Scientist: How does a small protein grip a patch of strands and loops where greasy side chains sit among hydroxyls, backbone groups and charges? Burying the grease is favorable, but polar groups stripped of water need new partners. The target is a bacterial N-acetyltransferase, and the binder is an 87-residue minibinder.

Target sequence: MIQFVMELENKRVVAYDHQKVIGEVTFSPSPTLWIADHTEVDPSYKGQRIGNQMVQKLVEEARKEGVKILPLCPFAAAEFKKNPSYGDVLK

Starting binder: QLLKKIRFERLMSKHAKEIKELKKKLKERNVFVMLNYKEATVYYLDKEEDEVYEFTFDSEEFLERYVKNGENELVEYLEEEVKKQQQ

Predicted structure:
Amino acid sequence: MIQFVMELENKRVVAYDHQKVIGEVTFSPSPTLWIADHTEVDPSYKGQRIGNQMVQKLVEEARKEGVKILPLCPFAAAEFKKNPSYGDVLK
Amino acid sequence: QLLKKIRFERLMSKHAKEIKELKKKLKERNVFVMLNYKEATVYYLDKEEDEVYEFTFDSEEFLERYVKNGENELVEYLEEEVKKQQQ
Repeated sequence: MIQFVMELENKRVVAYDHQKVIGEVTFSPSPTLWIADHTEVDPSYKGQRIGNQMVQKLVEEARKEGVKILPLCPFAAAEFKKNPSYGDVLK
Repeated sequence: QLLKKIRFERLMSKHAKEIKELKKKLKERNVFVMLNYKEATVYYLDKEEDEVYEFTFDSEEFLERYVKNGENELVEYLEEEVKKQQQ
């Protein structure tokens, strides 16, 4: 079972397959804004929606913190366009 | 248009290592760059004011000017432009 974890101290959402890091979305935080600038997924997990789920986790965490997201990396930007429901945290 | 795309792809490939290093150093200065064959869009995050400023450059000119010269020239330019907007 793949776990999606917010590691705020490491400024990333990470995907774990047990203990193995298989993906991350990194961001740069400010008091009201998280700038998501990089998304990476282990190629052997292609087609399993890892990137989609990491962005979903980032959105959920931003809602909890009351911040907005500026999705700069192409993958994250596309996810926000595909998911109008993320609009509540879109900068 | 097609020729511009081809030139851009050649520049990206030729300078791939330098571009990666430039983006990394800019990120450390709260500066973020998105590139496509037409434009380099540059974001400056002012954490003190909690504001983001956006600047647009021609992509080929951006790569030619800043990739080999490092991050300081760009950051200094952006800082000056942000000051002008804050007046």

Colleague: Every structure and change in binding here is a computational prediction, not an observation. The binder meets the site mainly through three strands, with help from a loop and its first helix.

Scientist: What does K27L+F32A do, in the binder's first helix and first strand?

Colleague: It is predicted to be harmful. In the starting design, K27 forms a salt bridge with target D37, and F32 lies against target S28, I35, D37 and L72. The mutant gives up both charge and ring, and cannot be placed reliably. Either loss could be responsible.

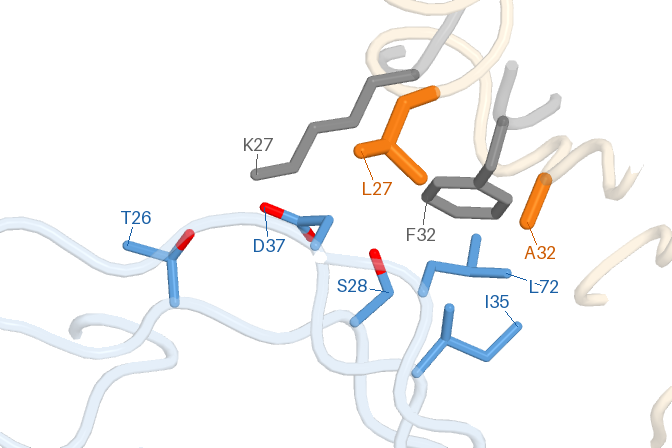
K27L+F32A near target T26, S28, I35, D37 and L72, with old side chains gray, new ones orange and target residues blue. Each close-up shows one of several predicted models, with close polar atoms joined by dashes; some don't hold up in repeat predictions, and the text doesn't count them.

Scientist: And K27R?

Colleague: It is predicted to be harmless, with no clear gain. Arginine keeps the salt bridge to target D37, so either positive side chain seems to serve. Binder M34 also reaches target P74, but the starting design remains the running best.

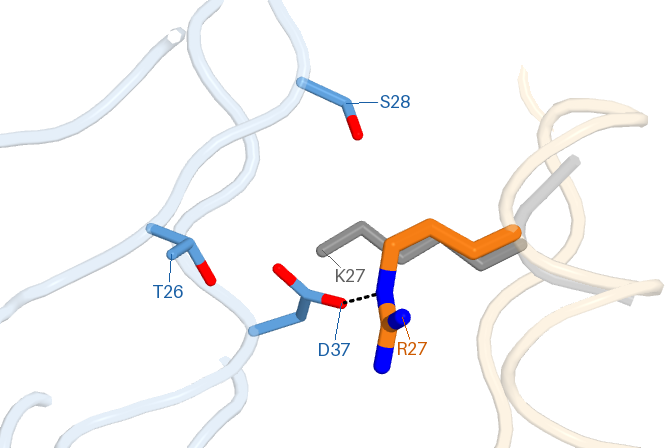
K27R beside target T26, S28 and D37.

Scientist: What about L45Q, on the second strand?

Colleague: Computed binding goes up sharply. Leucine rests against target S30 and I35. Glutamine still touches I35, but also meets target S28 and hydrogen-bonds to its side chain and backbone. Binder K47 gains a hydrogen bond to S28 too, though it now lies near the target's like-charged K11, and binder D50 gains contact with target P31. The amide probably satisfies polar groups that leucine cannot. L45Q joins the running best.

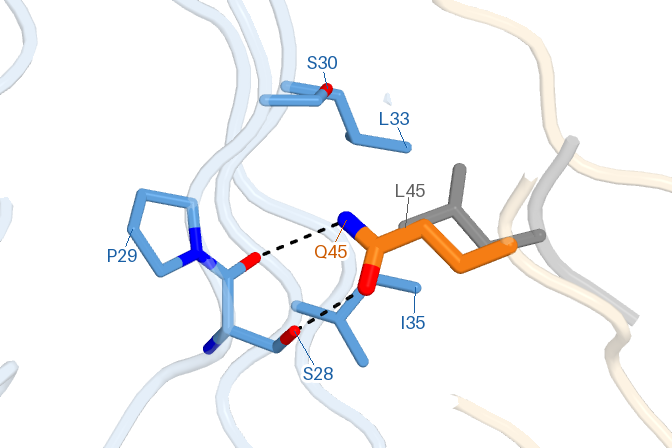
L45Q among target S28, P29, S30, L33 and I35.

Scientist: How does K47R fare, in the loop after that strand?

Colleague: The modelled interaction gets much weaker. Like lysine, arginine hydrogen-bonds to target S28 and the backbone of P29, and sits near target K11. Only the contact with target S30 disappears. Its broader tip may fit poorly, but the contacts hardly explain so large a drop.

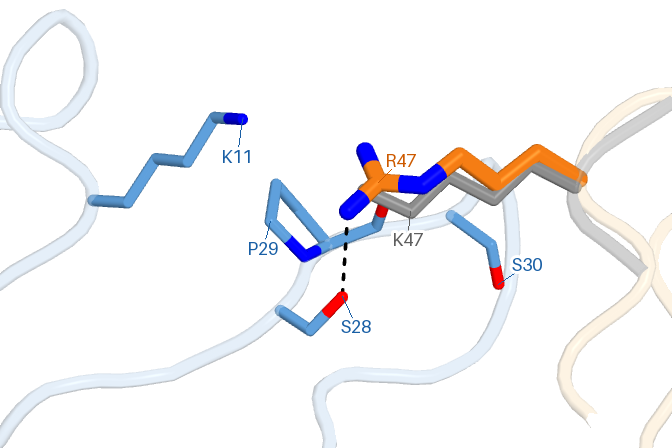
K47R with target K11, S28, P29 and S30.

Scientist: And K47P?

Colleague: That is predicted to be very harmful, and no dependable bound arrangement emerges. Proline cannot donate lysine's hydrogen bonds to target S28 and P29, and its ring may also distort the binder's loop.

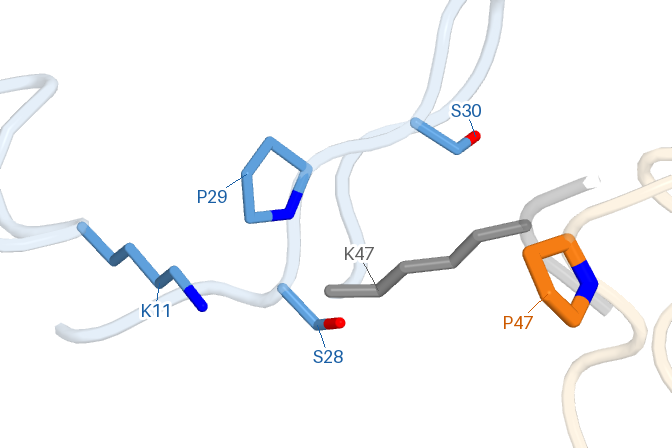
K47P near target K11, S28, P29 and S30.

Scientist: What happens with F32R?

Colleague: Computed binding goes down steeply, and the binder's placement becomes uncertain. Arginine could in principle pair with target D37, but phenylalanine also covers target I35 and L72, which are likely poor neighbors for a charge.

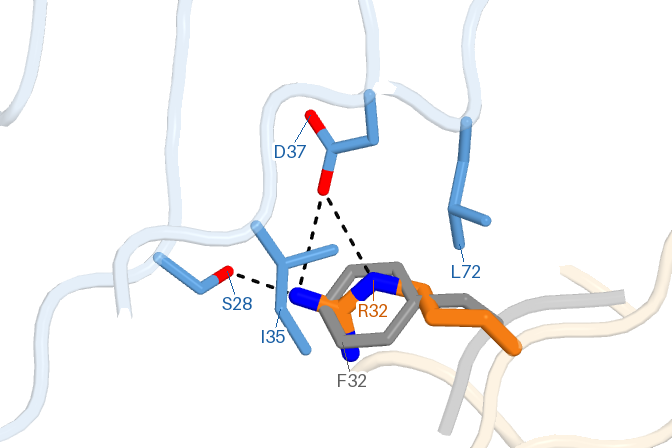
F32R facing target S28, I35, D37 and L72.

Scientist: Then F32Y?

Colleague: The modelled interaction gets far weaker. Tyrosine keeps the contacts with target I35, D37 and L72 and hydrogen-bonds to target S28. Meanwhile binder Q45 loses its bond to the S28 backbone, and binder K47 loses both its bond to the P29 backbone and its contact with S30. The added hydroxyl seems to upset the surrounding network.

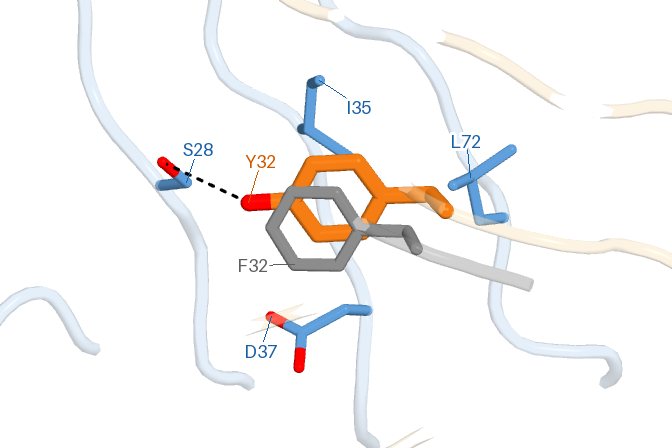
F32Y against target S28, I35, D37 and L72.

Scientist: What does the model make of K47D?

Colleague: It is predicted to be strongly harmful, with no trustworthy placement. A negative charge might seem to suit target K11, but aspartate is short and cannot donate a hydrogen bond to the backbone carbonyl of target P29. Together with the arginine and proline mutants, this suggests that lysine's reach and shape matter more than the nearby like charge.

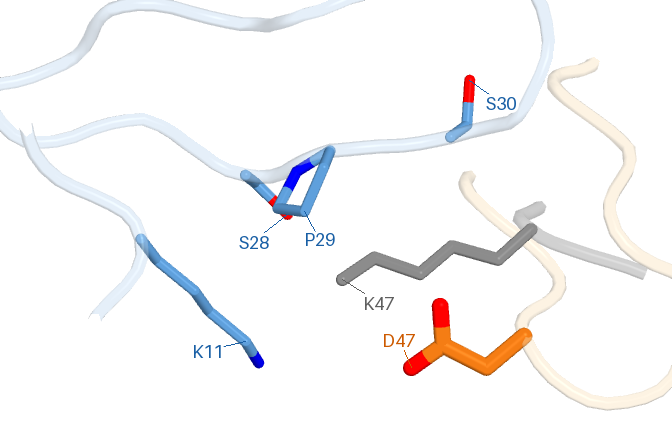
K47D near target K11, S28, P29 and S30.

Scientist: And V52L, on the third strand?

Colleague: Computed binding goes up. Both valine and leucine touch target L33, and no new partner appears. The longer side chain may simply fit that hydrophobic neighbor more snugly. The running best now carries L45Q+V52L.

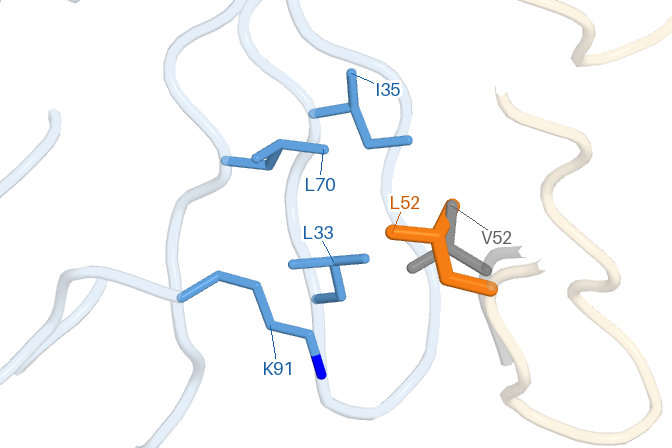
V52L with target L33, I35, L70 and K91.

Scientist: What comes of E28D+Q45L?

Colleague: The modelled interaction gets much weaker. Binder position 28, in the first helix, has no lasting target contact with either acid. Leucine at 45 returns to target S30 and I35, giving up the hydrogen bonds to target S28. Binder K47 also loses its bond to S28, F32 its contact with target D37, and D50 its bond to the target T32 backbone. Undoing L45Q is the likely cause, though E28D is not tested alone.

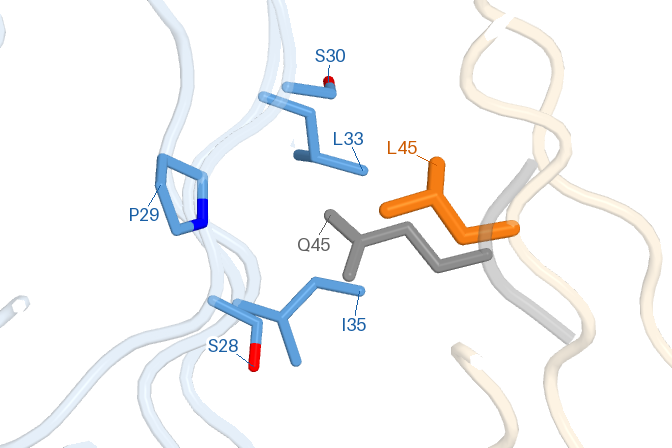
Q45L among target S28, P29, S30, L33 and I35.

Scientist: How about K27I+Q45E?

Colleague: The pair is predicted to be very harmful, and the complex cannot be modelled with confidence. Isoleucine cannot form the salt bridge to target D37. Glutamate has glutamine's shape but lacks its hydrogen-bond donor, and would put a charge beside target I35. Their separate effects are unresolved.

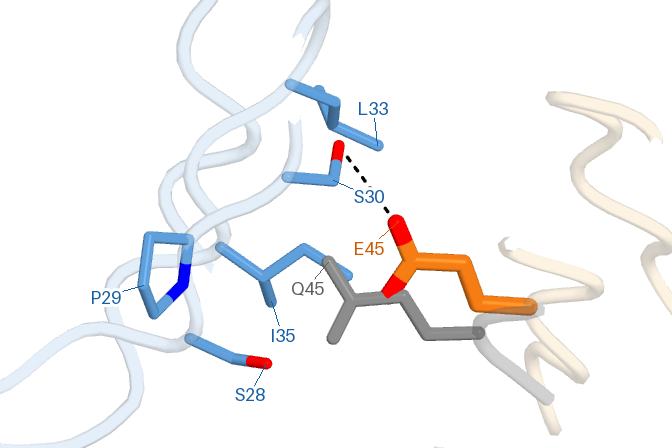
Q45E near target S28, P29, S30, L33 and I35.

Scientist: What does Y43R do, on the second strand?

Colleague: Computed binding goes down a long way. Tyrosine spans target L70 and L72, while arginine reaches only L72. A flexible, charged chain is probably a poor substitute for a flat ring over those leucines.

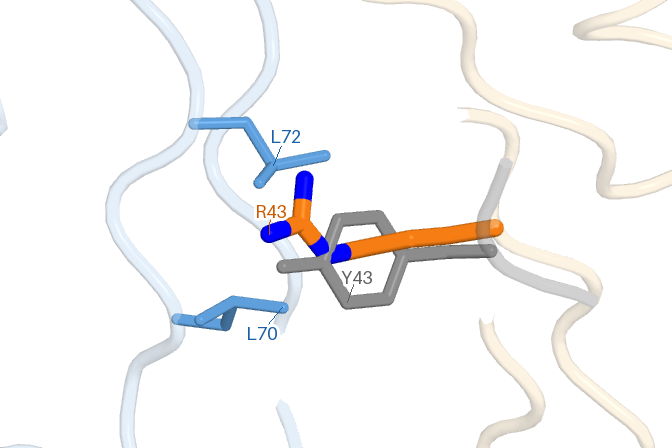
Y43R beside target L70 and L72.

Scientist: And L52F?

Colleague: It is predicted to be harmful. Phenylalanine keeps leucine's contact with target L33 and extends to target L70 and K91, so touching more is not necessarily better. The ring may be too bulky or rigid, although the contacts do not show why it fares worse.

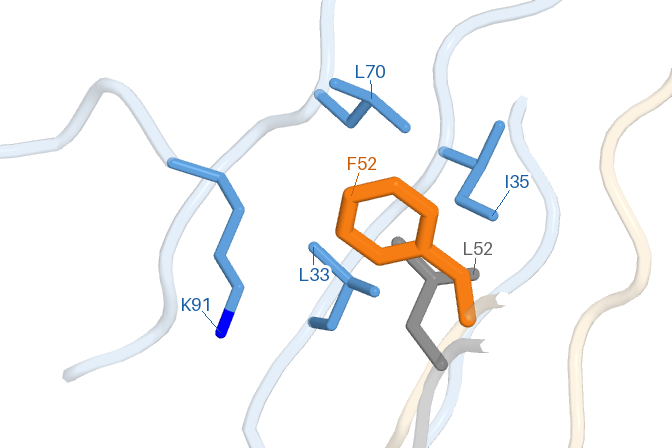
L52F with target L33, I35, L70 and K91.

Scientist: What about Y43T?

Colleague: The modelled interaction gets far weaker. Threonine loses target L70 and only grazes L72. Binder Q45 also loses its hydrogen bonds to target S28, and binder K47 is no longer close to target K11. As with arginine, coverage of the leucines shrinks, and here the neighbors' positioning seems to suffer too.

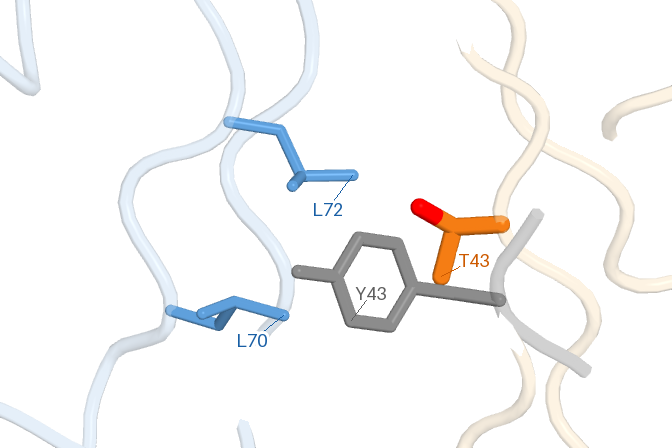
Y43T beside target L70 and L72.

Scientist: How does N30K fare, in the loop before the first strand?

Colleague: Computed binding goes down sharply, and the binder has no reliable position. The original asparagine only brushes target S28, so lost contact explains little. Asparagine can adopt turn conformations that most residues disfavor, and it may be shaping this loop.

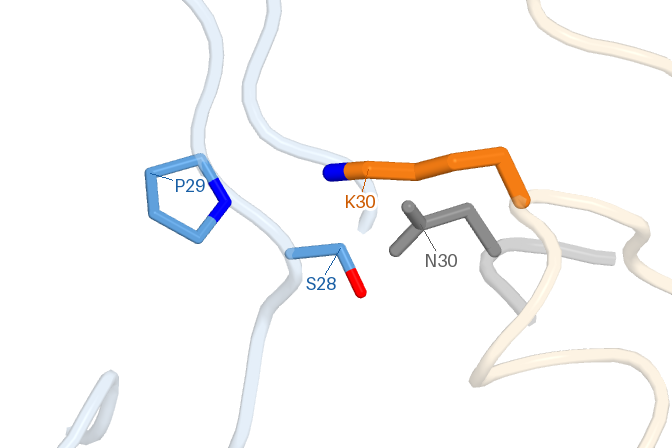
N30K near target S28 and P29.

Scientist: And K27L+L52V?

Colleague: That mutant is predicted to be harmful. Leucine at 27 still touches target D37 but forms no salt bridge, and valine at 52 still touches target L33. Reversing the helpful V52L swap could account for the decline, so the salt bridge's own worth remains unclear.

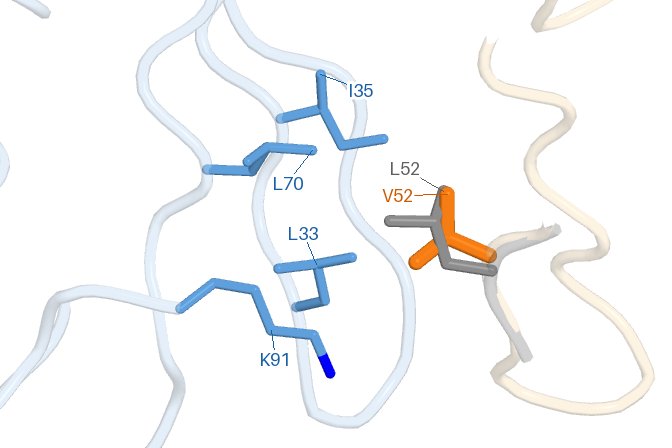
L52V with target L33, I35, L70 and K91.

Scientist: What happens with Q45I?

Colleague: The modelled interaction gets much weaker. Isoleucine keeps the contact with target I35 but cannot hydrogen-bond to target S28, and binder K47 loses its own bond to that serine. Like leucine, it seems to serve only the greasy half of a mixed site.

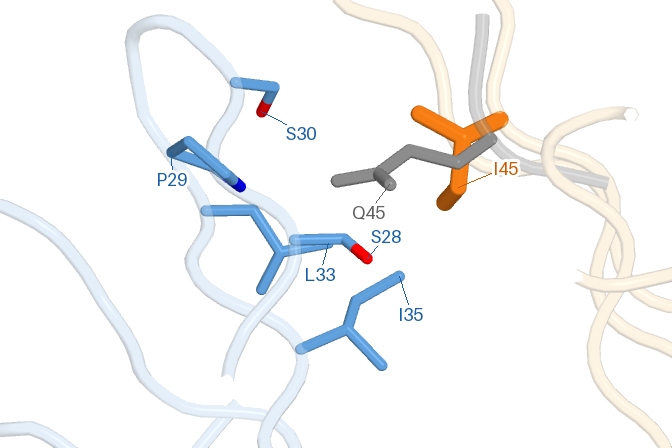
Q45I among target S28, P29, S30, L33 and I35.

Scientist: What does F32Y do now that the binder has leucine at 52?

Colleague: It is again predicted to be very harmful. Tyrosine hydrogen-bonds to target S28 and stays against I35 and L72, but leaves D37. Binder Q45 and K47 both lose their hydrogen bonds to S28. In both backgrounds, the ring's new bond seems to come at its neighbors' expense.

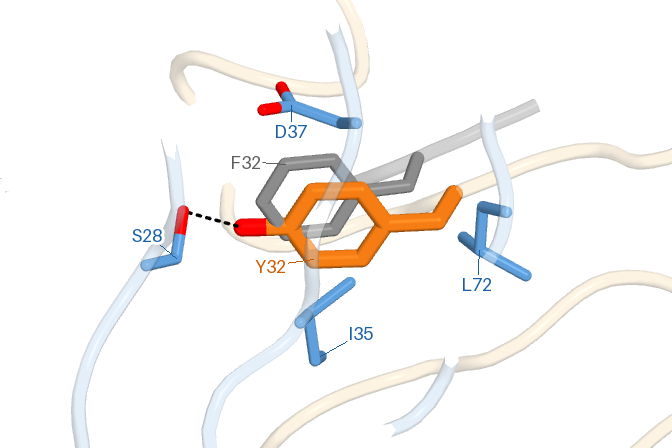
F32Y with target S28, I35, D37 and L72.

Scientist: And M34K+L35F, on the first strand?

Colleague: Computed binding goes up. Lysine at 34 lies against target L72 as methionine does, presumably through its hydrocarbon stem. Binder position 35 makes no persistent target contact as either leucine or phenylalanine, so any effect there may act through the binder's own fold. The contacts do not explain the gain, and neither swap can be credited alone. Both join the running best.

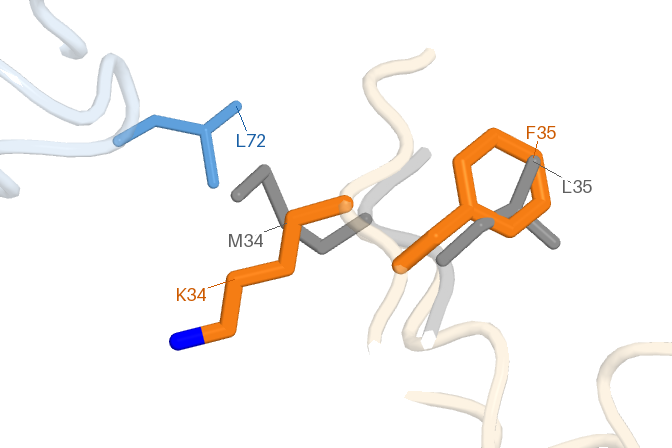
M34K+L35F with target L72.

Scientist: Which design comes out best overall?

Colleague: The one carrying M34K+L35F+L45Q+V52L. Its predicted binding is much stronger than the starting design's, and its interface is modelled with confidence.

Final binder: QLLKKIRFERLMSKHAKEIKELKKKLKERNVFVKFNYKEATVYYQDKEEDELYEFTFDSEEFLERYVKNGENELVEYLEEEVKKQQQ

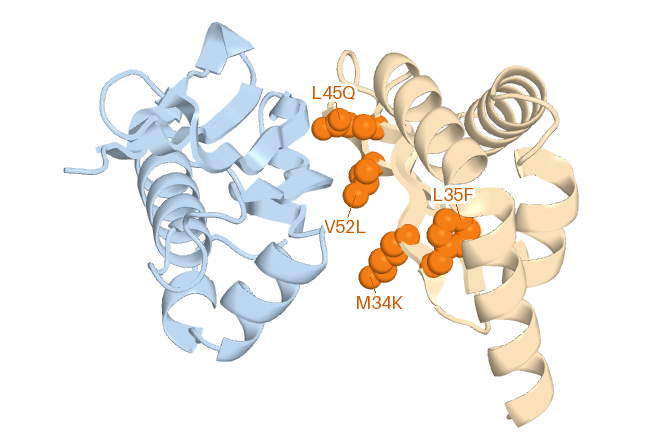
The whole final complex, with the target pale blue, the binder pale orange and side chains that differ from the start as orange spheres.

Scientist: So what does this target want from a binder?

Colleague: The predictions favor a polar network flanked by well-fitted hydrophobic contacts. On the binder, that means glutamine at 45, bonding to target S28 while touching I35, and lysine at 47, bonding to S28 and the P29 backbone. They favor phenylalanine at 32 over target I35 and L72, tyrosine at 43 across target L70 and L72, and medium-sized leucine at 52 against target L33.

In the final model, binder K34 adds to the cover on target L72. Binder K27 pairs with target D37, a role arginine can also fill, and hydrogen-bonds to target T26. Binder D50 hydrogen-bonds to target S30 and T32, though no mutant tests it.

The predictions disfavor a purely greasy side chain at 45, a hydroxyl or positive charge at 32, arginine or threonine at 43, phenylalanine at 52 and lysine at 30, as well as every replacement tried at 47. Above all, they favor keeping the hydrogen bonds around target S28 intact, even where a swap offers a new contact.